# Mutating an antibody Fv against a glycosyltransferase

The target was a glycosyltransferase, or possibly one domain of it: MAKLGIVLATYNEAGNLPVLVETLEELLASADFRVFVVDDNSPDGTSEVAKGLASRYGNISLITRPGKLGLGSALRDGMSAALADGCAYVLTMDADLSHAPQDVPRLLGL

The starting antibody Fv was: VH: EVQLQQSGAELVRPGALVKLSCKASGFKHTRGQLHWVKQRPEQGLELIGWILPYNDNIIYDPKFQDKASITADTSSNTAYLQLSSLTSEDTAVYYCARANLLMVAYWGQGTTLTVSS VL: DIKMTQSPSSMSASLGESVTITCKASRDIVNFLSWYQQKPWKSPKTLIYYTSYLADGVPSRFSGSGSGQDYSLTISSLESDDTATYYCLQELEDPYTFGSGTKLELK

In silico complex, binder last:
């Protein structure tokens, strides 16, 4: 499968991000993918959580922005980074677990 | 099932070199760090360092960077800890540890190294 | 390096009591803290990861809490099988560092 970029736009998601990342690593264990966390300088330590996860997994990138700049611009920043990294497909997800990560393999062409 | 199987006990002379192994099985991916941990008799746990086999990134605790060399062979799912210029201070149990999918670490059974003149 | 100050270094307690072990980090570790149990002559076993999540098969009488620099492990309703040394580990910043351990003995 071609390289997949997963863009997570985050604000105050320190609690959800570890579970979501672990779930993606399990579900996509055989895939070539990279997660792009775009954090709008969360006061709850989301960027530091993302840095810790990036140290634990070699396929996580963090983009820290100076503050809330709107969801659309966060997604554009993440998608630009994924394309620059050579991803052939880019999927965007909410970090609050409202999107079902279990659907990602199906959406990528079963 | 997830398993970390470590090589057998070693008895070596001071100044020698030893290479310990840790074979992983049952893990779904290679994106997790593999850690090496030292425990001297009646002492606490010390991290030596870790390797991320996915991209061969290696980090050492500075106090071990001149003592230890960590490598991995992804074809056999085996990590190695090489210790050089052995002294009595290196007499310890050495553990490997790794997470499987979640943030839970799995531990090997430990390898006892005795450095004796 | 982030220094982990674990206390107490040892303690004795009776069956059925509750005990609390603490770890203080020299900097905010953003909940990247795990707890391990090591019984005599055995390898360590993961009890709790990311501050408060129980590892599979760990009884619910073990609990973790904390934030910032201050973290604790509480063991309620102590059983004889809980005789062990307990360690915390921070996993935010390389090199990851263990607390010095707490030896728990049942009276």
């Amino acid at each position: 499968m071609a390289k997949l970029g997963i863009v997570l736009a985050t604000y105050n998601e320190a609690g959800n991000l570890p579970v979501l990342v672990e779930t993606l690593e399990e579900l996509l264990a055989s895939a070539d993918f990279r997660v792009f966390v775009v954090d709008d300088n969360s006061p709850d330590g989301t960027s530091e959580v993302a840095k810790g996860l990036a140290s634990r997994y070699g396929n996580i990138s963090l983009i820290t922005r100076p503050g809330k700049l709107g969801l659309g611009s966060a997604l554009r920043d993440g998608m630009s980074a994924a394309l620059a990294d050579g991803c052939a497909y880019v999927l965007t997800m909410d970090a609050d677990l409202s999107h079902a990560p279990q659907d990602v393999p199906r959406l990528l062409g079963l | 099932e997830v398993q970390l199987q470590q090589s057998g006990a070693e008895l070596v002379r001071p100044g020698a070199l030893v290479k310990l192994s840790c074979k992983a099985s049952g893990f779904k991916h290679t994106r997790g760090q593999l850690h090496w941990v030292k425990q001297r008799p009646e002492q606490g746990l010390e991290l030596i360092g870790w390797i991320l086999p996915y991209n061969d990134n290696i980090i050492y605790d500075p106090k071990f960077q001149d003592k230890a060399s960590i490598t991995a062979d992804t074809s056999s799912n085996t990590a190695y800890l090489q210790l050089s210029s052995l002294t009595s201070e290196d007499t310890a149990v050495y553990y490997c540890a790794r997470a499987n999918l979640l943030m839970v670490a799995y531990w090997g059974q430990g390898t006892t190294l005795t450095v004796s003149s | 390096d982030i220094k982990m100050t674990q206390s107490p270094s040892s303690m004795s307690a009776s069956l059925g009591e509750s005990v609390t072990i603490t770890c203080k980090a020299s900097r905010d570790i953003v909940n990247f803290l795990s707890w391990y149990q090591q019984k005599p002559w055995k390898s360590p076993k993961t009890l709790i990861y990311y501050t408060s999540y129980l590892a599979d098969g760990v009884p619910s009488r073990f609990s973790g809490s904390g934030s910032g620099q201050d973290y604790s492990l509480t063991i309620s309703s102590l059983e004889s099988d809980d005789t062990a040394t307990y360690y915390c580990l921070q996993e935010l910043e390389d090199p990851y560092t263990f607390g010095s351990g707490t030896k728990l003995e049942l009276k």

Every structure described here, and every gain, loss or lack of change in binding, was computed rather than measured.

## The heavy-chain loops CDR-H2 and CDR-H3

With H:Leu52→Pro engineered into the binder, the target was predicted to find it a far looser partner. (H: and L: mark the heavy and light chains, each numbered sequentially; target residues have no prefix.) In the parent sequence, meaning the best design so far, this CDR-H2 leucine only grazed Arg56, Tyr57 and Gly58. The mutant could not be placed reliably on the target. Such light contacts hardly explained the loss, so proline may have distorted the loop's backbone.

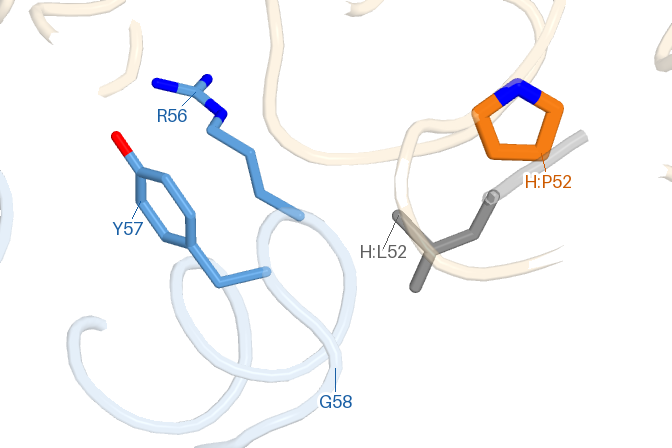
H:Leu52→Pro near Arg56, Tyr57 and Gly58, with the old side chain in gray, the new one in orange and target residues in blue. Here and below, any dashes link polar atoms that lie close in one sampled model; the text counts only contacts that most of the models share.

When the binder carried H:Asn55→Ser and H:Leu101→Val, its predicted affinity fell. H:Asn55 in CDR-H2 had brushed Gly58, while H:Leu101 in CDR-H3 had rested against Glu26. Both replacements were shorter and may have lacked the reach, but no dependable structure emerged and neither could be blamed alone.

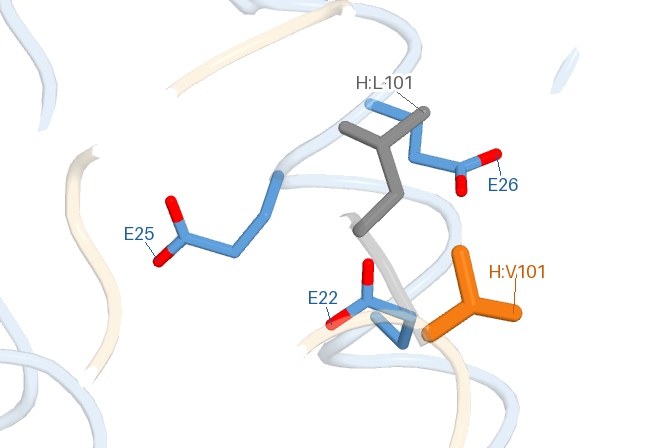
H:Leu101→Val beside Glu22, Glu25 and Glu26.

## The light-chain loops CDR-L2 and CDR-L1

For L:Tyr50→Pro, the affinity prediction pointed down. This CDR-L2 tyrosine had lain against Pro18 and hydrogen-bonded to the backbone of Ala14. The mutant's binding mode was uncertain, but proline offered neither an aromatic face nor a hydroxyl and probably could not fill the same role.

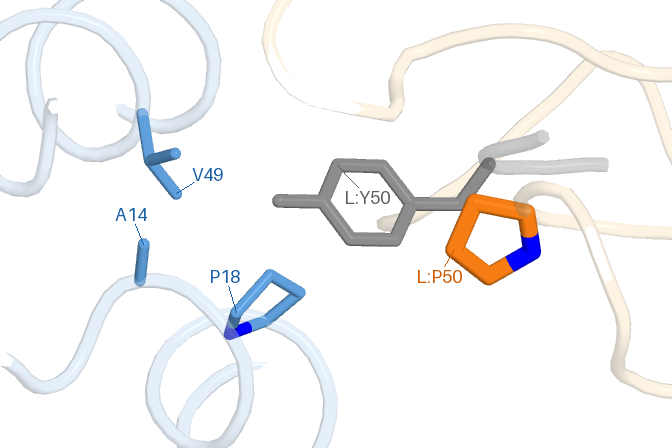
L:Tyr50→Pro with Ala14, Pro18 and Val49.

After L:Val30→Ser, the complex was expected to form less readily. The CDR-L1 valine had covered Gly45, Glu48 and Val49, where a target loop led into a helix. A small, polar serine presumably buried less of this patch, although its contacts could not be established.

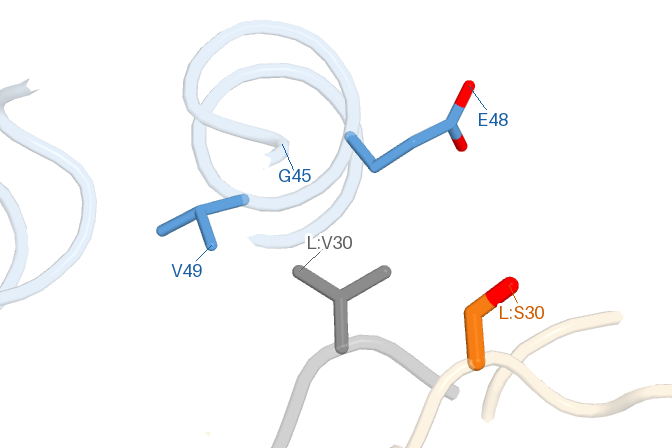
L:Val30→Ser facing Gly45, Glu48 and Val49.

## Around Ser55 and Arg56

The L:Glu91→Gln mutant was predicted to engage the target far less strongly than the parent sequence did. The CDR-L3 glutamate had formed a salt bridge with Arg56, and the mutant had no well-defined position on the target. Because glutamine keeps nearly the same shape while dropping the charge, the result suggested that the charge itself mattered.

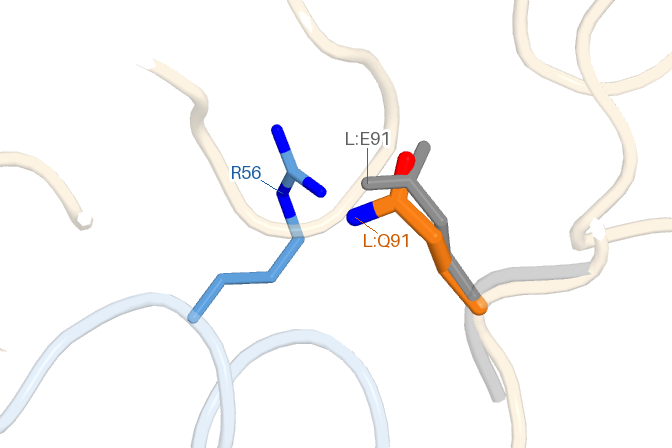
L:Glu91→Gln beside Arg56, with the mutant laid onto the earlier design's pose.

Engineering in H:Gln33→Leu made the binder a much looser partner in the prediction. From CDR-H1, the glutamine had hydrogen-bonded to the backbone of Ser55 and leaned against Arg56. No reliable complex was obtained. A leucine side chain cannot make that bond, and likely suited these polar surroundings poorly.

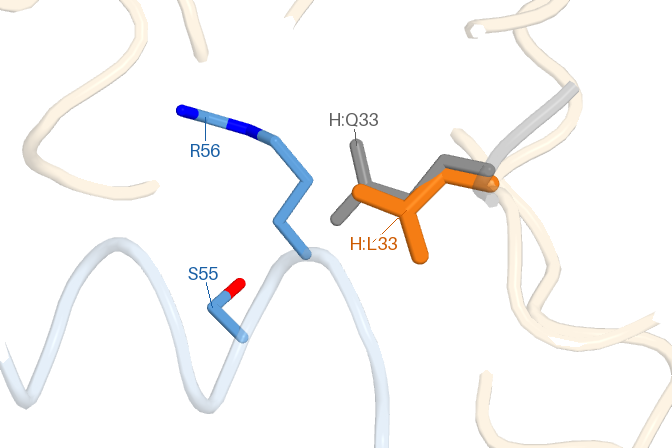
H:Gln33→Leu next to Ser55 and Arg56.

With H:Leu52→Trp and L:Val30→Trp both in the binder, computed affinity fell sharply. The leucine had skimmed Arg56 through Gly58, and the valine had sat on the patch around Val49. Either bulky indole might have crowded its site, but the mutant's placement was unresolved and the effects could not be separated.

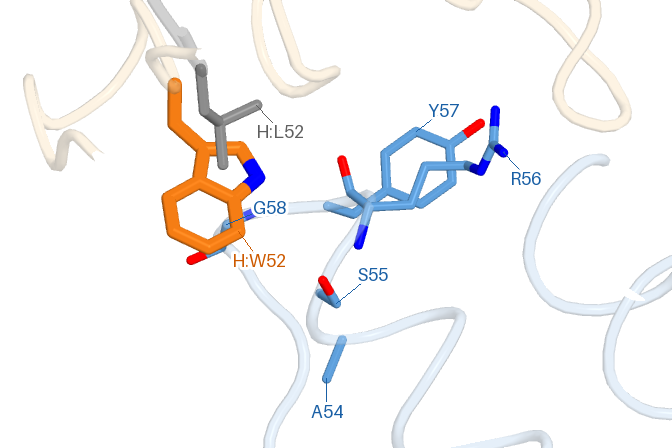
H:Leu52→Trp alongside the target stretch from Ala54 to Gly58.

For H:Lys28→Thr together with H:Gln33→Arg, the affinity estimate was far down. These CDR-H1 mutations removed the lysine that had paired with Glu26 and the glutamine that had bonded to Ser55. Repulsion between the new arginine and Arg56 was a plausible cause, though there was no trustworthy structure to check it against.

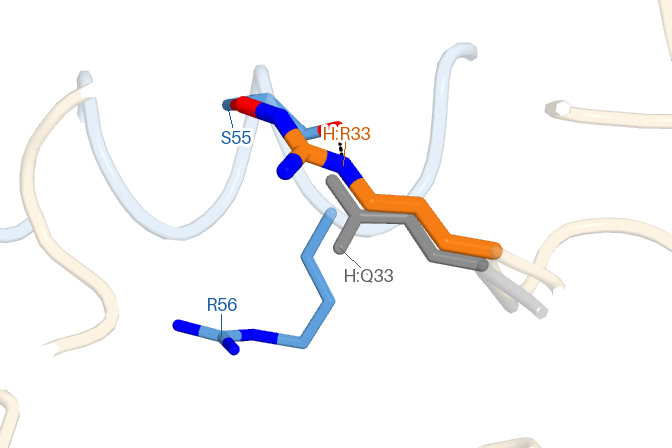
H:Gln33→Arg next to Ser55 and Arg56.

## The heavy-chain loops CDR-H1 and CDR-H3

After H:Lys28→Thr alone, the complex was expected to form about as readily as before, and the parent sequence was kept. The salt bridge with Glu26 gave way to a faint contact with Ala29. Hydrogen bonds from the H:Leu102 backbone to Glu22 and from L:Tyr50 to Ala14 also disappeared. These interactions therefore seemed dispensable, which pointed to H:Gln33→Arg as the main problem in the previous mutant.

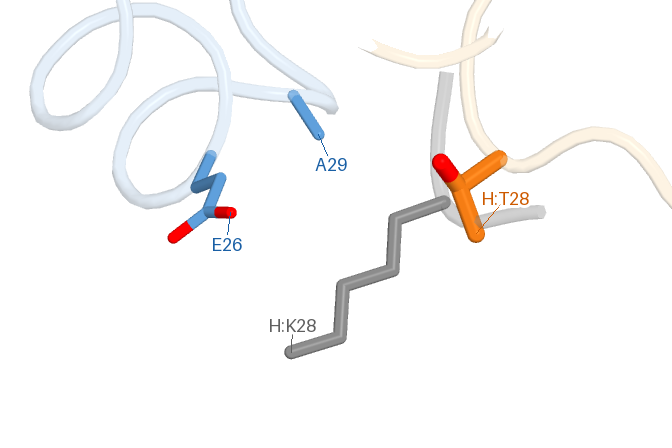
H:Lys28→Thr with Glu26 and Ala29.

The H:Ala99→Trp mutant was modelled as engaging the target far less strongly than the parent sequence. This CDR-H3 alanine had been just within reach of Arg56. The mutant gave no convincing bound arrangement, perhaps because a site holding a methyl group had no room for an indole.

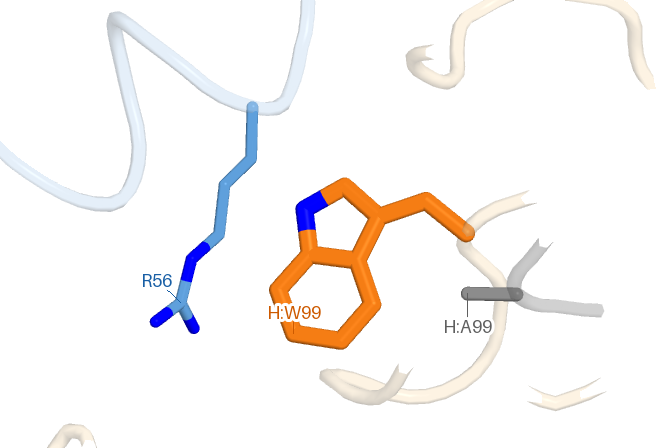
H:Ala99→Trp close to Arg56.

With H:Arg31→Asn and H:Leu102→Tyr built in, the binder was predicted to be a looser partner. H:Arg31 in CDR-H1 had formed a salt bridge with Glu25, hydrogen-bonded to the backbones of Ala29 and Ala31, and pressed against Phe33 and Asn59. H:Leu102 in CDR-H3 had met Glu22 through packing and its own backbone hydrogen bond. A short, neutral asparagine seemed unlikely to sustain the arginine's network, but the new contacts were unknown and the tyrosine may have contributed.

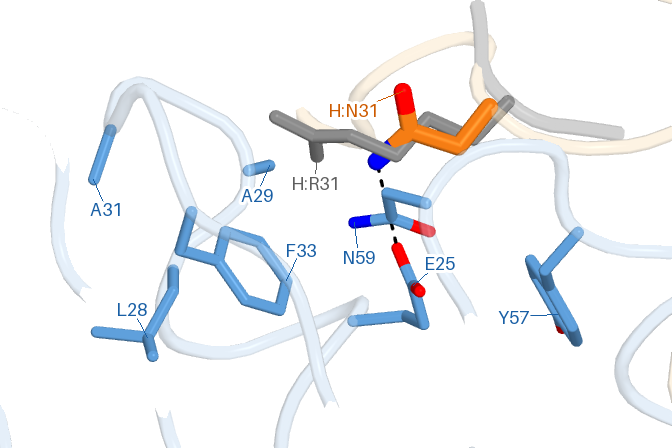
H:Arg31→Asn among target residues including Glu25, Ala29, Ala31, Phe33 and Asn59.

## The patch from Gly45 to Val49

When the binder carried L:Val30→Tyr, its predicted affinity rose greatly, and this mutant replaced the starting design as the parent sequence. Tyrosine lay against Gly45, Glu48 and Val49, just as valine had. Its broad ring plausibly covered them more fully, consistent with the loss seen for serine; tryptophan had never been tested alone. Elsewhere, L:Asp94 replaced L:Tyr96 in hydrogen-bonding to Ser55, and H:Leu102 lost its backbone bond to Glu22, so a wider adjustment may also have helped.

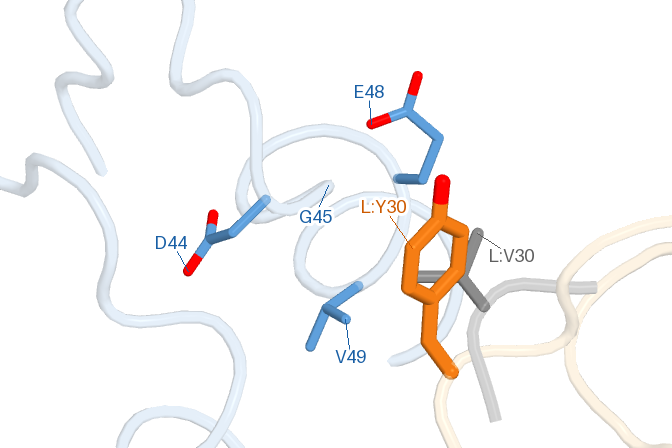
L:Val30→Tyr facing Asp44, Gly45, Glu48 and Val49.

## CDR-H3 between Glu22 and Arg56

For H:Leu101→Gly with H:Met103→Glu, the affinity prediction pointed up, and both mutations were carried forward. In the updated parent sequence, H:Leu101 had rested on Glu22 and bonded through its backbone to Tyr57; the glycine backbone bonded to Arg56 instead. H:Glu103, like the methionine, only skirted Arg56. H:Leu102 regained its bond to Glu22, while H:Arg31 gained packing against Asn59 and traded its bond to the backbone of Ala31 for one to that of Leu28. Glycine's flexibility or the negative charge near Arg56 may have helped, but neither was isolated.

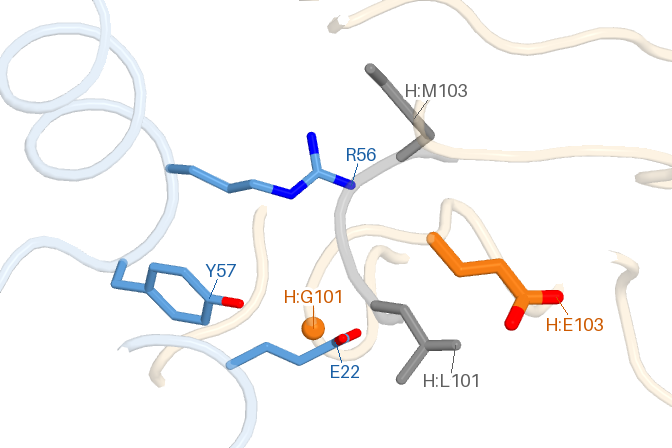
H:Leu101→Gly and H:Met103→Glu with Glu22, Arg56 and Tyr57.

The H:Asn100→Arg mutant was predicted to engage the target less strongly than its parent sequence and was set aside. Asparagine had lightly touched Glu22, yet arginine found no lasting contact despite its complementary charge. H:Leu102 lost its packing against Pro18 and Glu22 and its bond to the latter. That disturbance apparently outweighed new contacts from H:Arg31 to Ala31 and from L:Phe32 to Gly52.

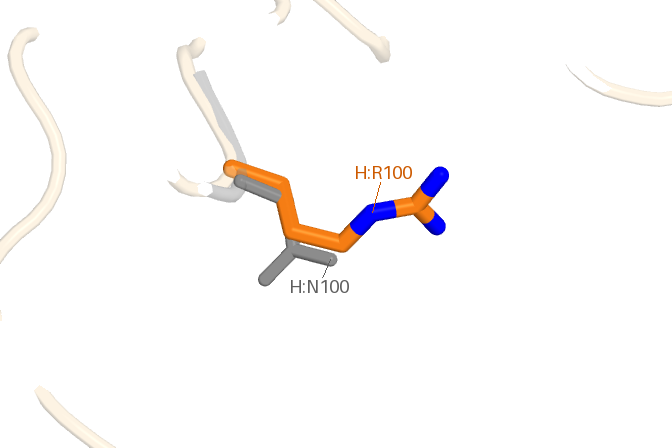
H:Asn100→Arg, with no target residue near enough to be drawn.

## The light chain against the target helices

Once L:Tyr53→Arg was engineered in, the target was predicted to find the binder a tighter partner, and the mutation joined the parent sequence. The CDR-L2 tyrosine had made only glancing contact with Val19, whereas arginine formed a salt bridge with Glu22. This charge pair likely explained the gain, which came even though H:Leu102 again lost its backbone bond to Glu22.

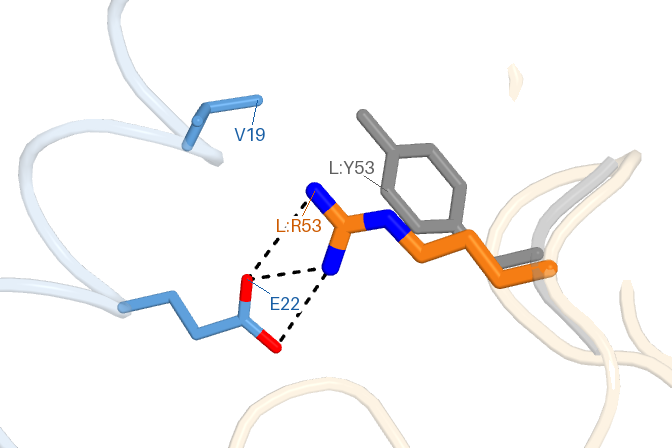
L:Tyr53→Arg beside Val19 and Glu22.

After L:Phe32→Trp, the complex was expected to form less readily, so phenylalanine stayed. It had nestled from CDR-L1 against the hydrophobic Pro18, Val49 and Leu53, while tryptophan met Gly52 and Leu53. L:Leu92 gained contact with Glu48, but H:His29 came away from Ala29, and H:Arg31 lost its hold on Leu28 and Phe33. The larger ring may have shifted the whole Fv enough to loosen the heavy chain.

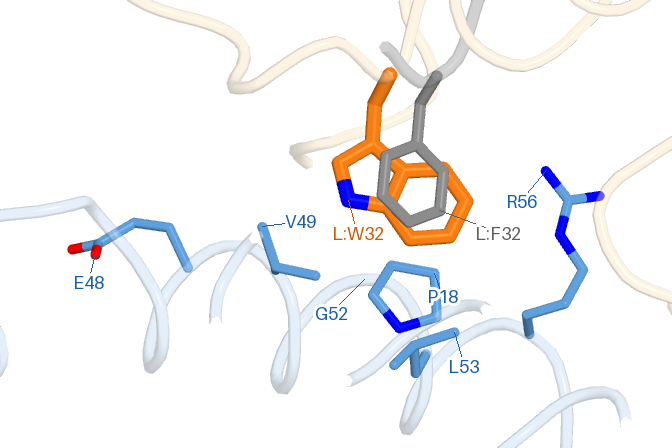
L:Phe32→Trp among target residues including Pro18, Val49, Gly52 and Leu53.

## The interface as a whole

The best design combined L:Val30→Tyr, H:Leu101→Gly, H:Met103→Glu and L:Tyr53→Arg, and was predicted to bind far better than the starting design, with a confidently modelled interface.

Its sequence was: VH: EVQLQQSGAELVRPGALVKLSCKASGFKHTRGQLHWVKQRPEQGLELIGWILPYNDNIIYDPKFQDKASITADTSSNTAYLQLSSLTSEDTAVYYCARANGLEVAYWGQGTTLTVSS VL: DIKMTQSPSSMSASLGESVTITCKASRDIYNFLSWYQQKPWKSPKTLIYYTSRLADGVPSRFSGSGSGQDYSLTISSLESDDTATYYCLQELEDPYTFGSGTKLELK

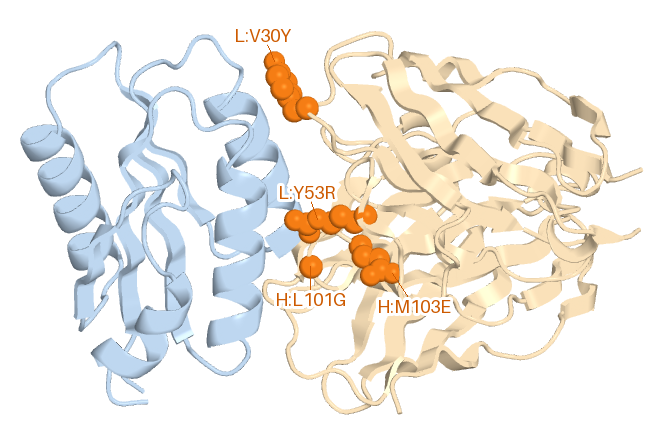
The final complex, with the target in pale blue, the binder in pale orange and the side chains that differ from the start as orange spheres.

Around Ser55 and Arg56, the predictions favored polar partners: a negative charge at L:Glu91 and a hydrogen-bonding amide at H:Gln33, accompanied by L:Asp94 and the jointly introduced H:Gly101 and H:Glu103. Along the acidic helix, they favored long, positive side chains, with L:Arg53 reaching Glu22 and H:Arg31 reaching Glu25 and the nearby backbone. For packing, they favored aromatic rings, with L:Tyr30 over Gly45 and Val49, L:Phe32 against Pro18, Val49 and Leu53, and L:Tyr50 sharing Pro18 with H:Leu102.

They argued against proline in place of H:Leu52 or L:Tyr50, serine in place of L:Tyr30, neutralizing L:Glu91, and leucine or probably arginine in place of H:Gln33. Tryptophan was disfavored at H:Ala99 and L:Phe32, as was arginine at H:Asn100, where the added charge found no partner.